# A nanobody against the copper chaperone PCu(A)C

The target is the copper chaperone PCu(A)C from an unclassified Hyphomicrobium.

Target sequence: MKQLLLAFTTLIAATGFVAAHQFEKSGLLVLHPWTRATPEGATVGAGYLTITNNGKETDRLTGGAFEGADHVEIHEMKMDGDKMTMRQLKDGIEIRPGATVKFNPGSYHLMLMGLKNPIAKGPNIKGSLTFEKAGSVDIDYKVEDIGAMDSSDAGMGEMKMDDSKMMHDHMQ

Starting nanobody, numbered sequentially and not by an antibody scheme: EVQLQASGGGLVQAGGSLRLSCAASRSFDIIYLWGWYRQAPGKQRELVASIEIDGSTLYPDSVKGRFAISRDNAENTVYLQMNSLKPEDTAVYYCNTYGPGLGTFWGQGTQVTVSS

Predicted structure:
């Protein structure tokens, strides 16, 4: 009984929770990278994720790669009055020890430039993040539905279901 | 939040033409893709035209040469010119916008009915 519970618990812990979709190098923890399926005809996509610096040194996200894209840029979106604007952060994003930077729709995102094919639901897509000090960190992106505003791997399932329902209601 | 208003649907005889329009409720300089989709009863929603921020267009074979998408950036509006309409084009037509950093937003549909 205990060995069966341990094996079941080990399988769940090894596969099912935070460790299943996170990446780490030099104290930088990258959580839940995701992208959205794109409409037919789209040549650009967006990547989202969370980065926490558990290390002792300030580092800087400067870029990355996404399989099927020509290159990756770091972008910030802001409301300026009634107008949503977007700019590239050519100097990247500084991440101090203990800091967390979250990429979400309407704020920071990784702009996936020059997609060879639209992004479609399926297996996770390989990529990387480039840090000034830590170097390259290999990651993969979960592909969410075309209307997604968050990752299905992040937060609680019930809370995510409620958020998804609100988004569908607004789209109607 | 983006709200889209599609209009211009109606009843038309086969061989006729219609022009649909879709305007956003506010100005966005960061929309990378506008699209027109349609859904007939019992069928999946399908793309019928798209136009990217650089003016590149995409049409499926079923409408190529008959439909033309265009946009007016100053009015934040996209159009679908539908010519040589067939009964098979009968559907509810939807527009959408795509900005990678924002996501995808849909308008309410407009009915197009093509009588034989």
């Amino acid at each position: 009984m205990k060995q069966l519970l341990l094996a079941f618990t080990t399988l769940i812990a090894a596969t099912g929770f935070v460790a299943a979709h996170q990446f780490e190098k030099s104290g930088l923890l990258v959580l839940h990278p995701w992208t959205r399926a794109t409409p037919e005809g789209a040549t650009v996509g967006a990547g989202y994720l969370t980065i926490t610096n558990n290390g002792k040194e300030t580092d800087r996200l400067t870029g990355g790669a996404f399989e099927g894209a020509d290159h990756v840029e770091i972008h910030e979106m802001k409301m300026d009055g009634d107008k949503m604007t977007m700019r590239q952060l050519k100097d990247g994003i500084e991440i101090r020890p203990g800091a967390t930077v979250k990429f979400n729709p309407g704020s920071y995102h990784l702009m996936l430039m020059g997609l060879k094919n639209p992004i479609a639901k399926g297996p996770n897509i390989k990529g990387s993040l480039t840090f000034e000090k830590a170097g390259s960190v290999d990651i993969d992106y979960k592909v969410e539905d075309i209307g997604a505003m968050d990752s299905s791997d992040a937060g609680m399932g019930e809370m995510k279901m409620d958020d998804s329902k609100m988004m569908h209601d607004h789209m109607q | 939040e983006v709200q889209l208003q599609a209009s211009g649907g109606g009843l038309v005889q086969a061989g006729g033409s219609l022009r649909l329009s879709c305007a956003a409720s506010r100005s966005f300089d960061i929309i990378y893709l506008w699209g027109w989709y349609r859904q007939a009863p019992g069928k999946q929603r399908e793309l019928v035209a798209s136009i990217e921020i650089d003016g590149s267009t995409l049409y499926p074979d079923s409408v190529k040469g008959r439909f033309a998408i265009s946009r007016d950036n100053a009015e934040n509006t996209v159009y679908l010119q539908m010519n040589s309409l067939k009964p098979e084009d009968t559907a509810v037509y939807y527009c959408n916008t795509y900005g990678p950093g924002l996501g995808t937003f849909w308008g309410q549909g407009t009915q197009v009915t093509v009588s034989s």

Every structure and binding outcome here is a prediction from a modeled interface, not a measurement.

## Across the three CDR loops

The first mutant carries G99T and G103Y in CDR3 and is predicted to bind about as well as its parent, the starting nanobody. Both glycines only graze target R36. The new Y103 rests against target P105 and M149, while T99 stays at the margin. Meanwhile, CDR1 trades contacts: binder R26, S27 and D29 gain packing, but I30 loses its hold on target M77, M84 and T85. Gains and losses may cancel, and neither mutation is kept.

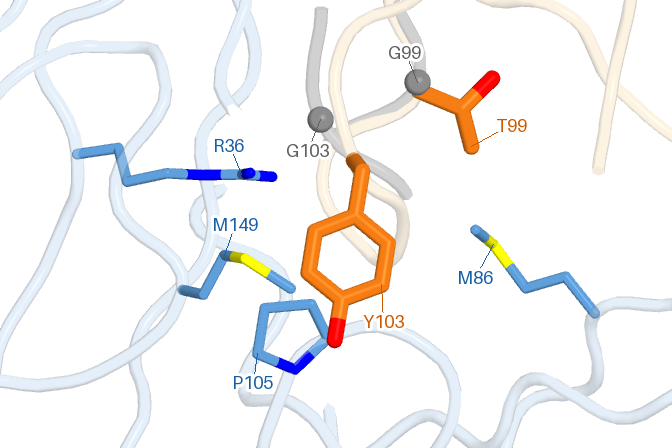
G99T and G103Y near target R36, M86, P105 and M149, with old side chains in gray, new ones in orange and target residues in blue. Here and below, any dashes link polar atoms that lie close in one sampled model; the text goes by what most predictions agree on, which may be fewer bonds.

Put simply, F28S in CDR1 and E52Q in CDR2 make the modeled binder stick more tightly. Serine gives up the phenylalanine's packing on target M84. Glutamine keeps a hydrogen bond to target T43 but lacks glutamate's packing and backbone bond there. These losses do not explain the gain, and neither mutation can be credited alone. Both enter the parent sequence.

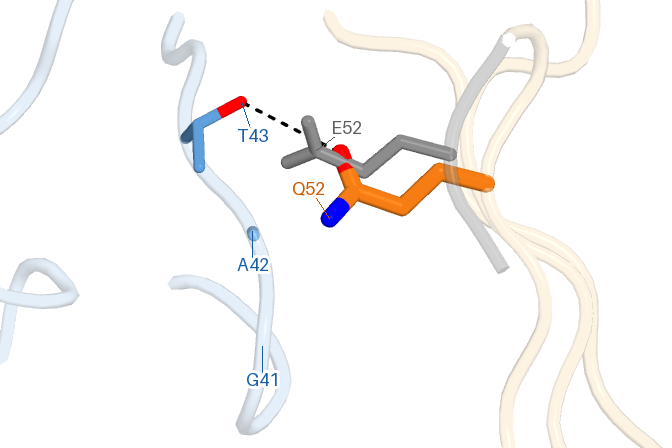
E52Q beside target G41, A42 and T43.

With Y32K in CDR1 and L58V in CDR2, predicted affinity falls. Binder Y32 lies against target V44, M86 and M111, a nonpolar patch well suited to an aromatic ring, whereas lysine reaches only V44. Binder position 58 is peripheral with either side chain, so the missing ring is the likelier cause. The parent sequence stays unchanged.

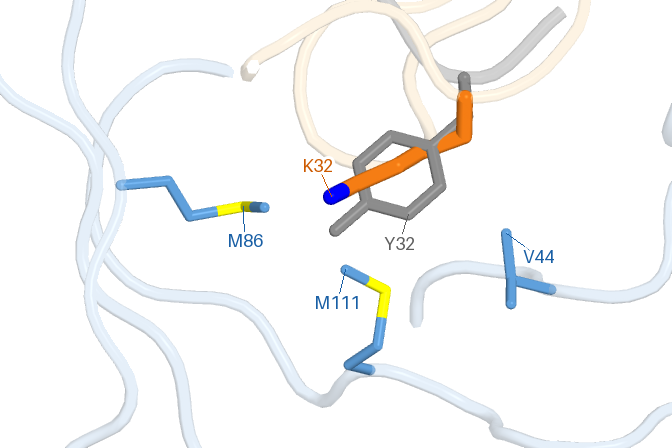
Y32K with target V44, M86 and M111.

Relative to the parent sequence, G99S gives a better predicted binder. Serine, like glycine, only brushes target R36, so the contacts offer no explanation. Serine allows fewer backbone conformations and might steady CDR3, although threonine here brings no net gain when paired with G103Y. G99S is carried forward.

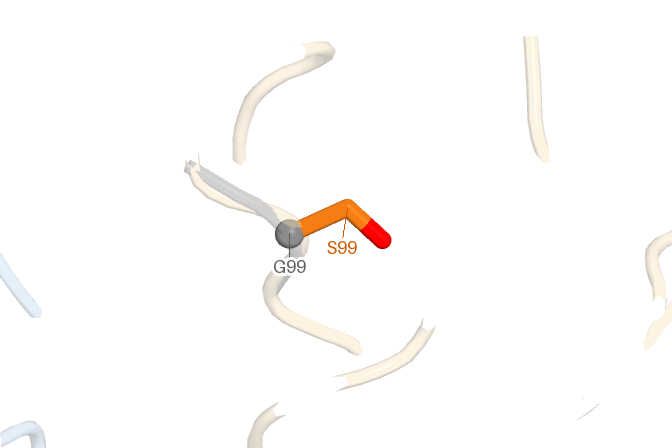
G99S, with no target residue near enough to be drawn.

L102R is predicted to strongly disfavor complex formation. In the parent sequence, this CDR3 leucine meets target M77, one hydrophobic side chain against another. The mutant cannot be placed reliably on the target, so its contacts are unknown. A long, charged arginine is plausibly costly to bury beside methionine. Leucine stays.

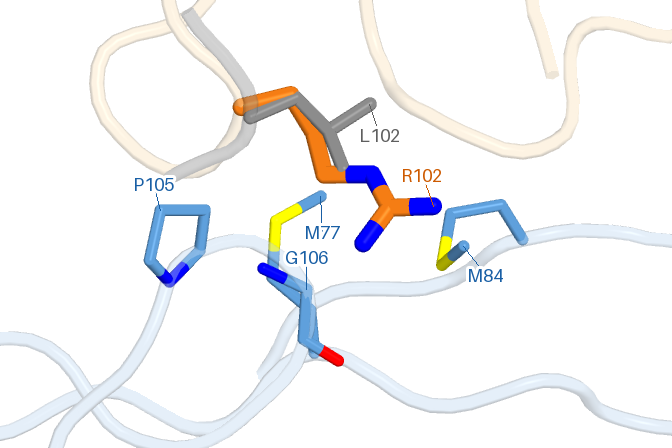
L102R laid onto the parent's pose, near target M77, M84, P105 and G106.

As for Q52P with G103P, this mutant is expected to bind far more loosely. In the current parent model, binder Q52 hydrogen-bonds to target T43 and the G41 backbone, which proline's side chain cannot do. Binder P103 picks up target P105 and M149, as tyrosine does in the first mutant. The lost polar bonds are a reasonable suspect, but either proline could also strain its loop. Both are discarded.

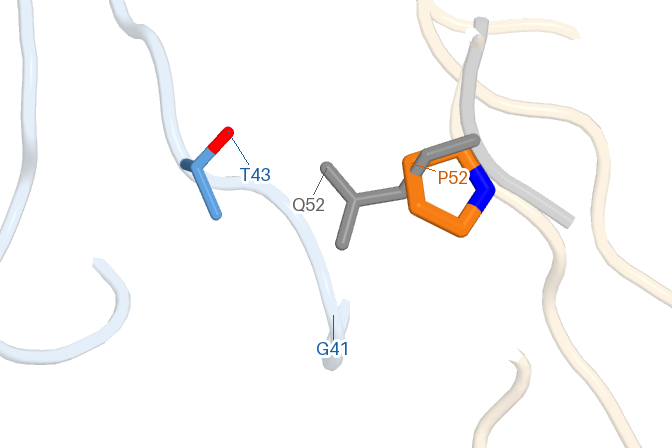
Q52P beside target G41 and T43.

## The target's P39 loop and the neighboring methionines

In short, L33I leaves the modeled binder sticking much as before. Leucine at this CDR1 position touches target P39 and A42. Isoleucine keeps only A42, and binder Y98 loses its own contact with that alanine. This edge of the interface seems to tolerate a small change in hydrophobic shape. The parent sequence retains L33.

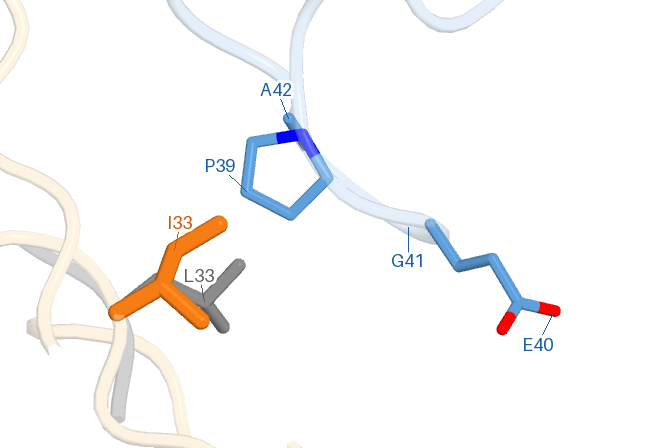
L33I next to target P39, E40, G41 and A42.

When the binder takes L33V and T104S, its computed affinity holds about steady. Valine, like isoleucine, keeps target A42 and gives up P39. In CDR3, S104 settles against target I146, which threonine only skims in this parent, and binder L102 adds target M84. These small changes may balance, and neither mutation is adopted.

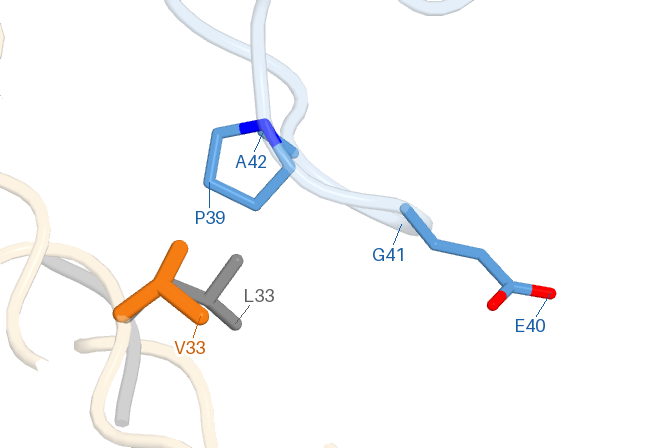
L33V next to target P39, E40, G41 and A42.

Compared with the parent sequence, P100L makes a far poorer predicted binder. Binder P100 nestles against target V44, G45 and M111, while its backbone hydrogen-bonds to target R36 and Y48. The mutant yields no trustworthy bound arrangement to inspect. Proline's compact ring probably both fits this spot and holds the backbone in position for those bonds, which a larger, more flexible leucine would struggle to do. P100 remains.

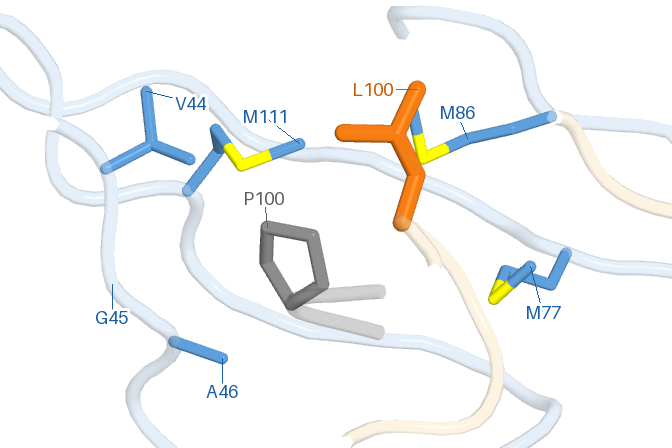
P100L laid onto the parent's pose, among target V44, G45, A46, M77, M86 and M111.

Together, Y32I and L33N are predicted to disfavor the complex by a wide margin. Binder I32 loses the tyrosine's packing on target V44, M86 and M111, keeping only a glancing approach to M86. The polar N33 hovers by target P39 to A42 without leucine's close fit. As with Y32K, removing the ring accompanies a loss, though here either mutation could be responsible. Neither is kept.

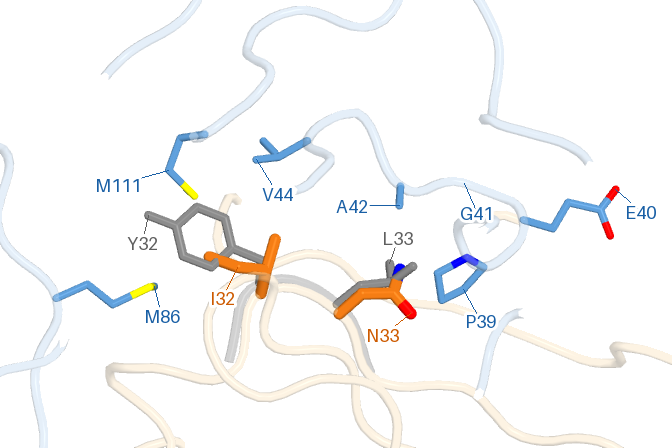
Y32I and L33N with target P39 to A42, V44, M86 and M111.

For I30T with G103I, the prediction is much looser binding. Binder T30 still contacts target M77 and T85 but exchanges M84 for M86, and binder I103 reaches target P105 and M149. The nanobody shifts on the target, and the backbone hydrogen bond to target R36 passes from binder P100 to L102. A more polar residue among methionines, a branched residue replacing a flexible glycine, or both may be to blame. The parent sequence stands.

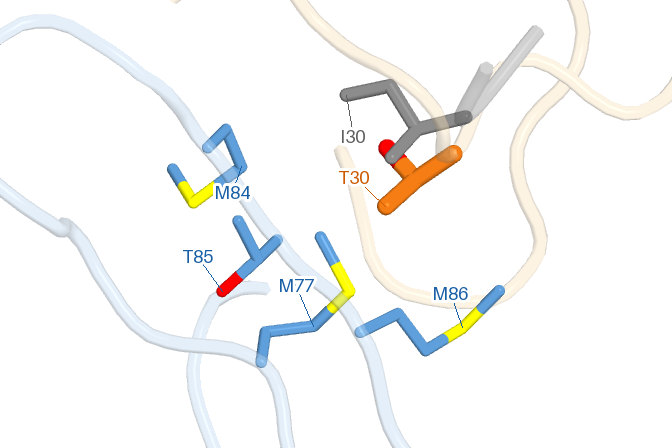
I30T among target M77, M84, T85 and M86.

Simply put, L33M and S99G make the modeled binder stick less tightly. Methionine keeps target A42 but trades P39 for G41, and glycine has no lasting contact with the target. Since G99S helps on its own, reversing it probably accounts for some of the loss, though the methionine's share is unknown. L33 and S99 stay.

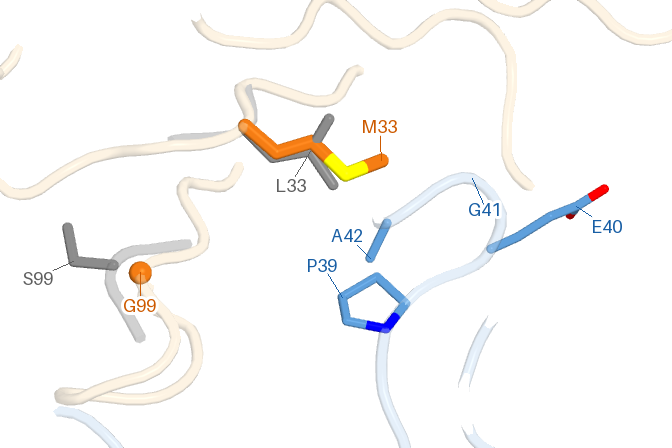
L33M and S99G near target P39 to A42, with the parent laid onto the mutant's pose.

## Around target T43, V44 and I146

With Q52E and T104V, the binder's predicted affinity rises. The restored glutamate keeps glutamine's packing and hydrogen bond on target T43, and bonds to the backbone of T43 in place of that of G41. Valine swaps threonine's hydroxyl for a methyl group and sits snugly against the nonpolar target residues P39 and I146. Because the opposite change, E52Q, also appears in an improved mutant, T104V is the tempting explanation, but it is never tested alone. Both mutations join the parent sequence.

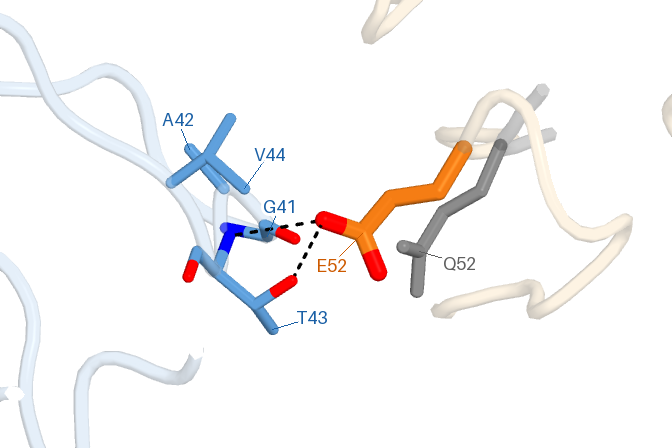
Q52E beside target G41, A42, T43 and V44.

Against this new parent sequence, Y98I gives a much poorer predicted binder. The CDR3 tyrosine spans target P39, A42 and V44 and hydrogen-bonds to the V44 backbone. Isoleucine keeps P39 and A42 but loses both interactions with V44. Binder L33 and E52 also lose contacts, and new ones from binder Y32 and Y37 do not compensate. The site appears to need tyrosine's reach, its hydroxyl or both, and Y98 is retained.

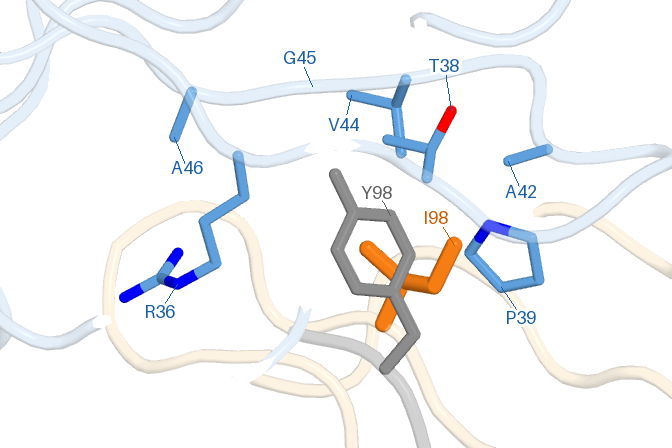
Y98I with target R36, T38, P39, A42 and V44 to A46.

L102I with V104Y is expected to disfavor complex formation. Binder I102 keeps target M77 and adds M84, while binder Y104 meets target P39 and I146 just as valine does. The contacts do not explain the decline, though altered branching or a bulky ring may fit less comfortably. Neither mutation is carried forward.

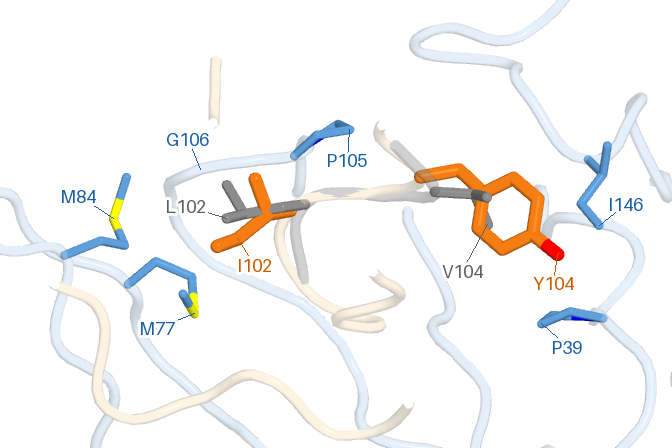
L102I and V104Y with target P39, M77, M84, P105, G106 and I146.

## The interface as a whole

The best design overall carries F28S, G99S and T104V, with position 52 back at its original glutamate. It is predicted to bind far better than the starting nanobody, and its interface is modeled with confidence.

Final sequence: EVQLQASGGGLVQAGGSLRLSCAASRSSDIIYLWGWYRQAPGKQRELVASIEIDGSTLYPDSVKGRFAISRDNAENTVYLQMNSLKPEDTAVYYCNTYSPGLGVFWGQGTQVTVSS

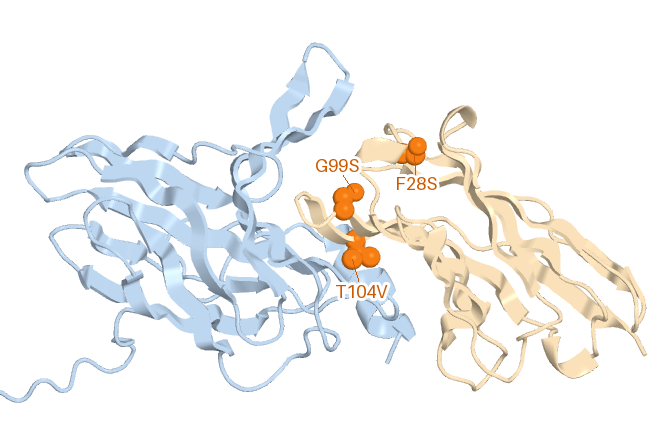
The final complex, with the target in pale blue, the binder in pale orange and side chains that differ from the start as orange spheres.

The predictions favor a binder that covers this target's nonpolar surface with closely fitting side chains, secured by hydrogen bonds. The clearest evidence comes from single mutations in CDR3: tyrosine at 98 to reach target V44 and its backbone, proline at 100 to fit against target V44 and M111 while bonding to R36 and Y48, and leucine at 102 against target M77. Serine is preferred to glycine at 99, despite hardly touching the target.

Paired mutations suggest, less firmly, an aromatic residue at binder position 32 and a hydrophobic one at 30 for the target's methionines, a hydrogen-bonding glutamate or glutamine at 52 for target T43, and a small nonpolar residue at 104 for target P39 and I146. Binder position 33 accepts leucine, isoleucine or valine, and position 28 does not need its ring.

The models argue against charge at binder positions 32 and 102, against replacing Y98 or P100 with aliphatic side chains, and against paired prolines at 52 and 103. Glycine remains the safe choice at 103: every replacement tried reaches target P105 and M149, yet none of those mutants is predicted to bind better.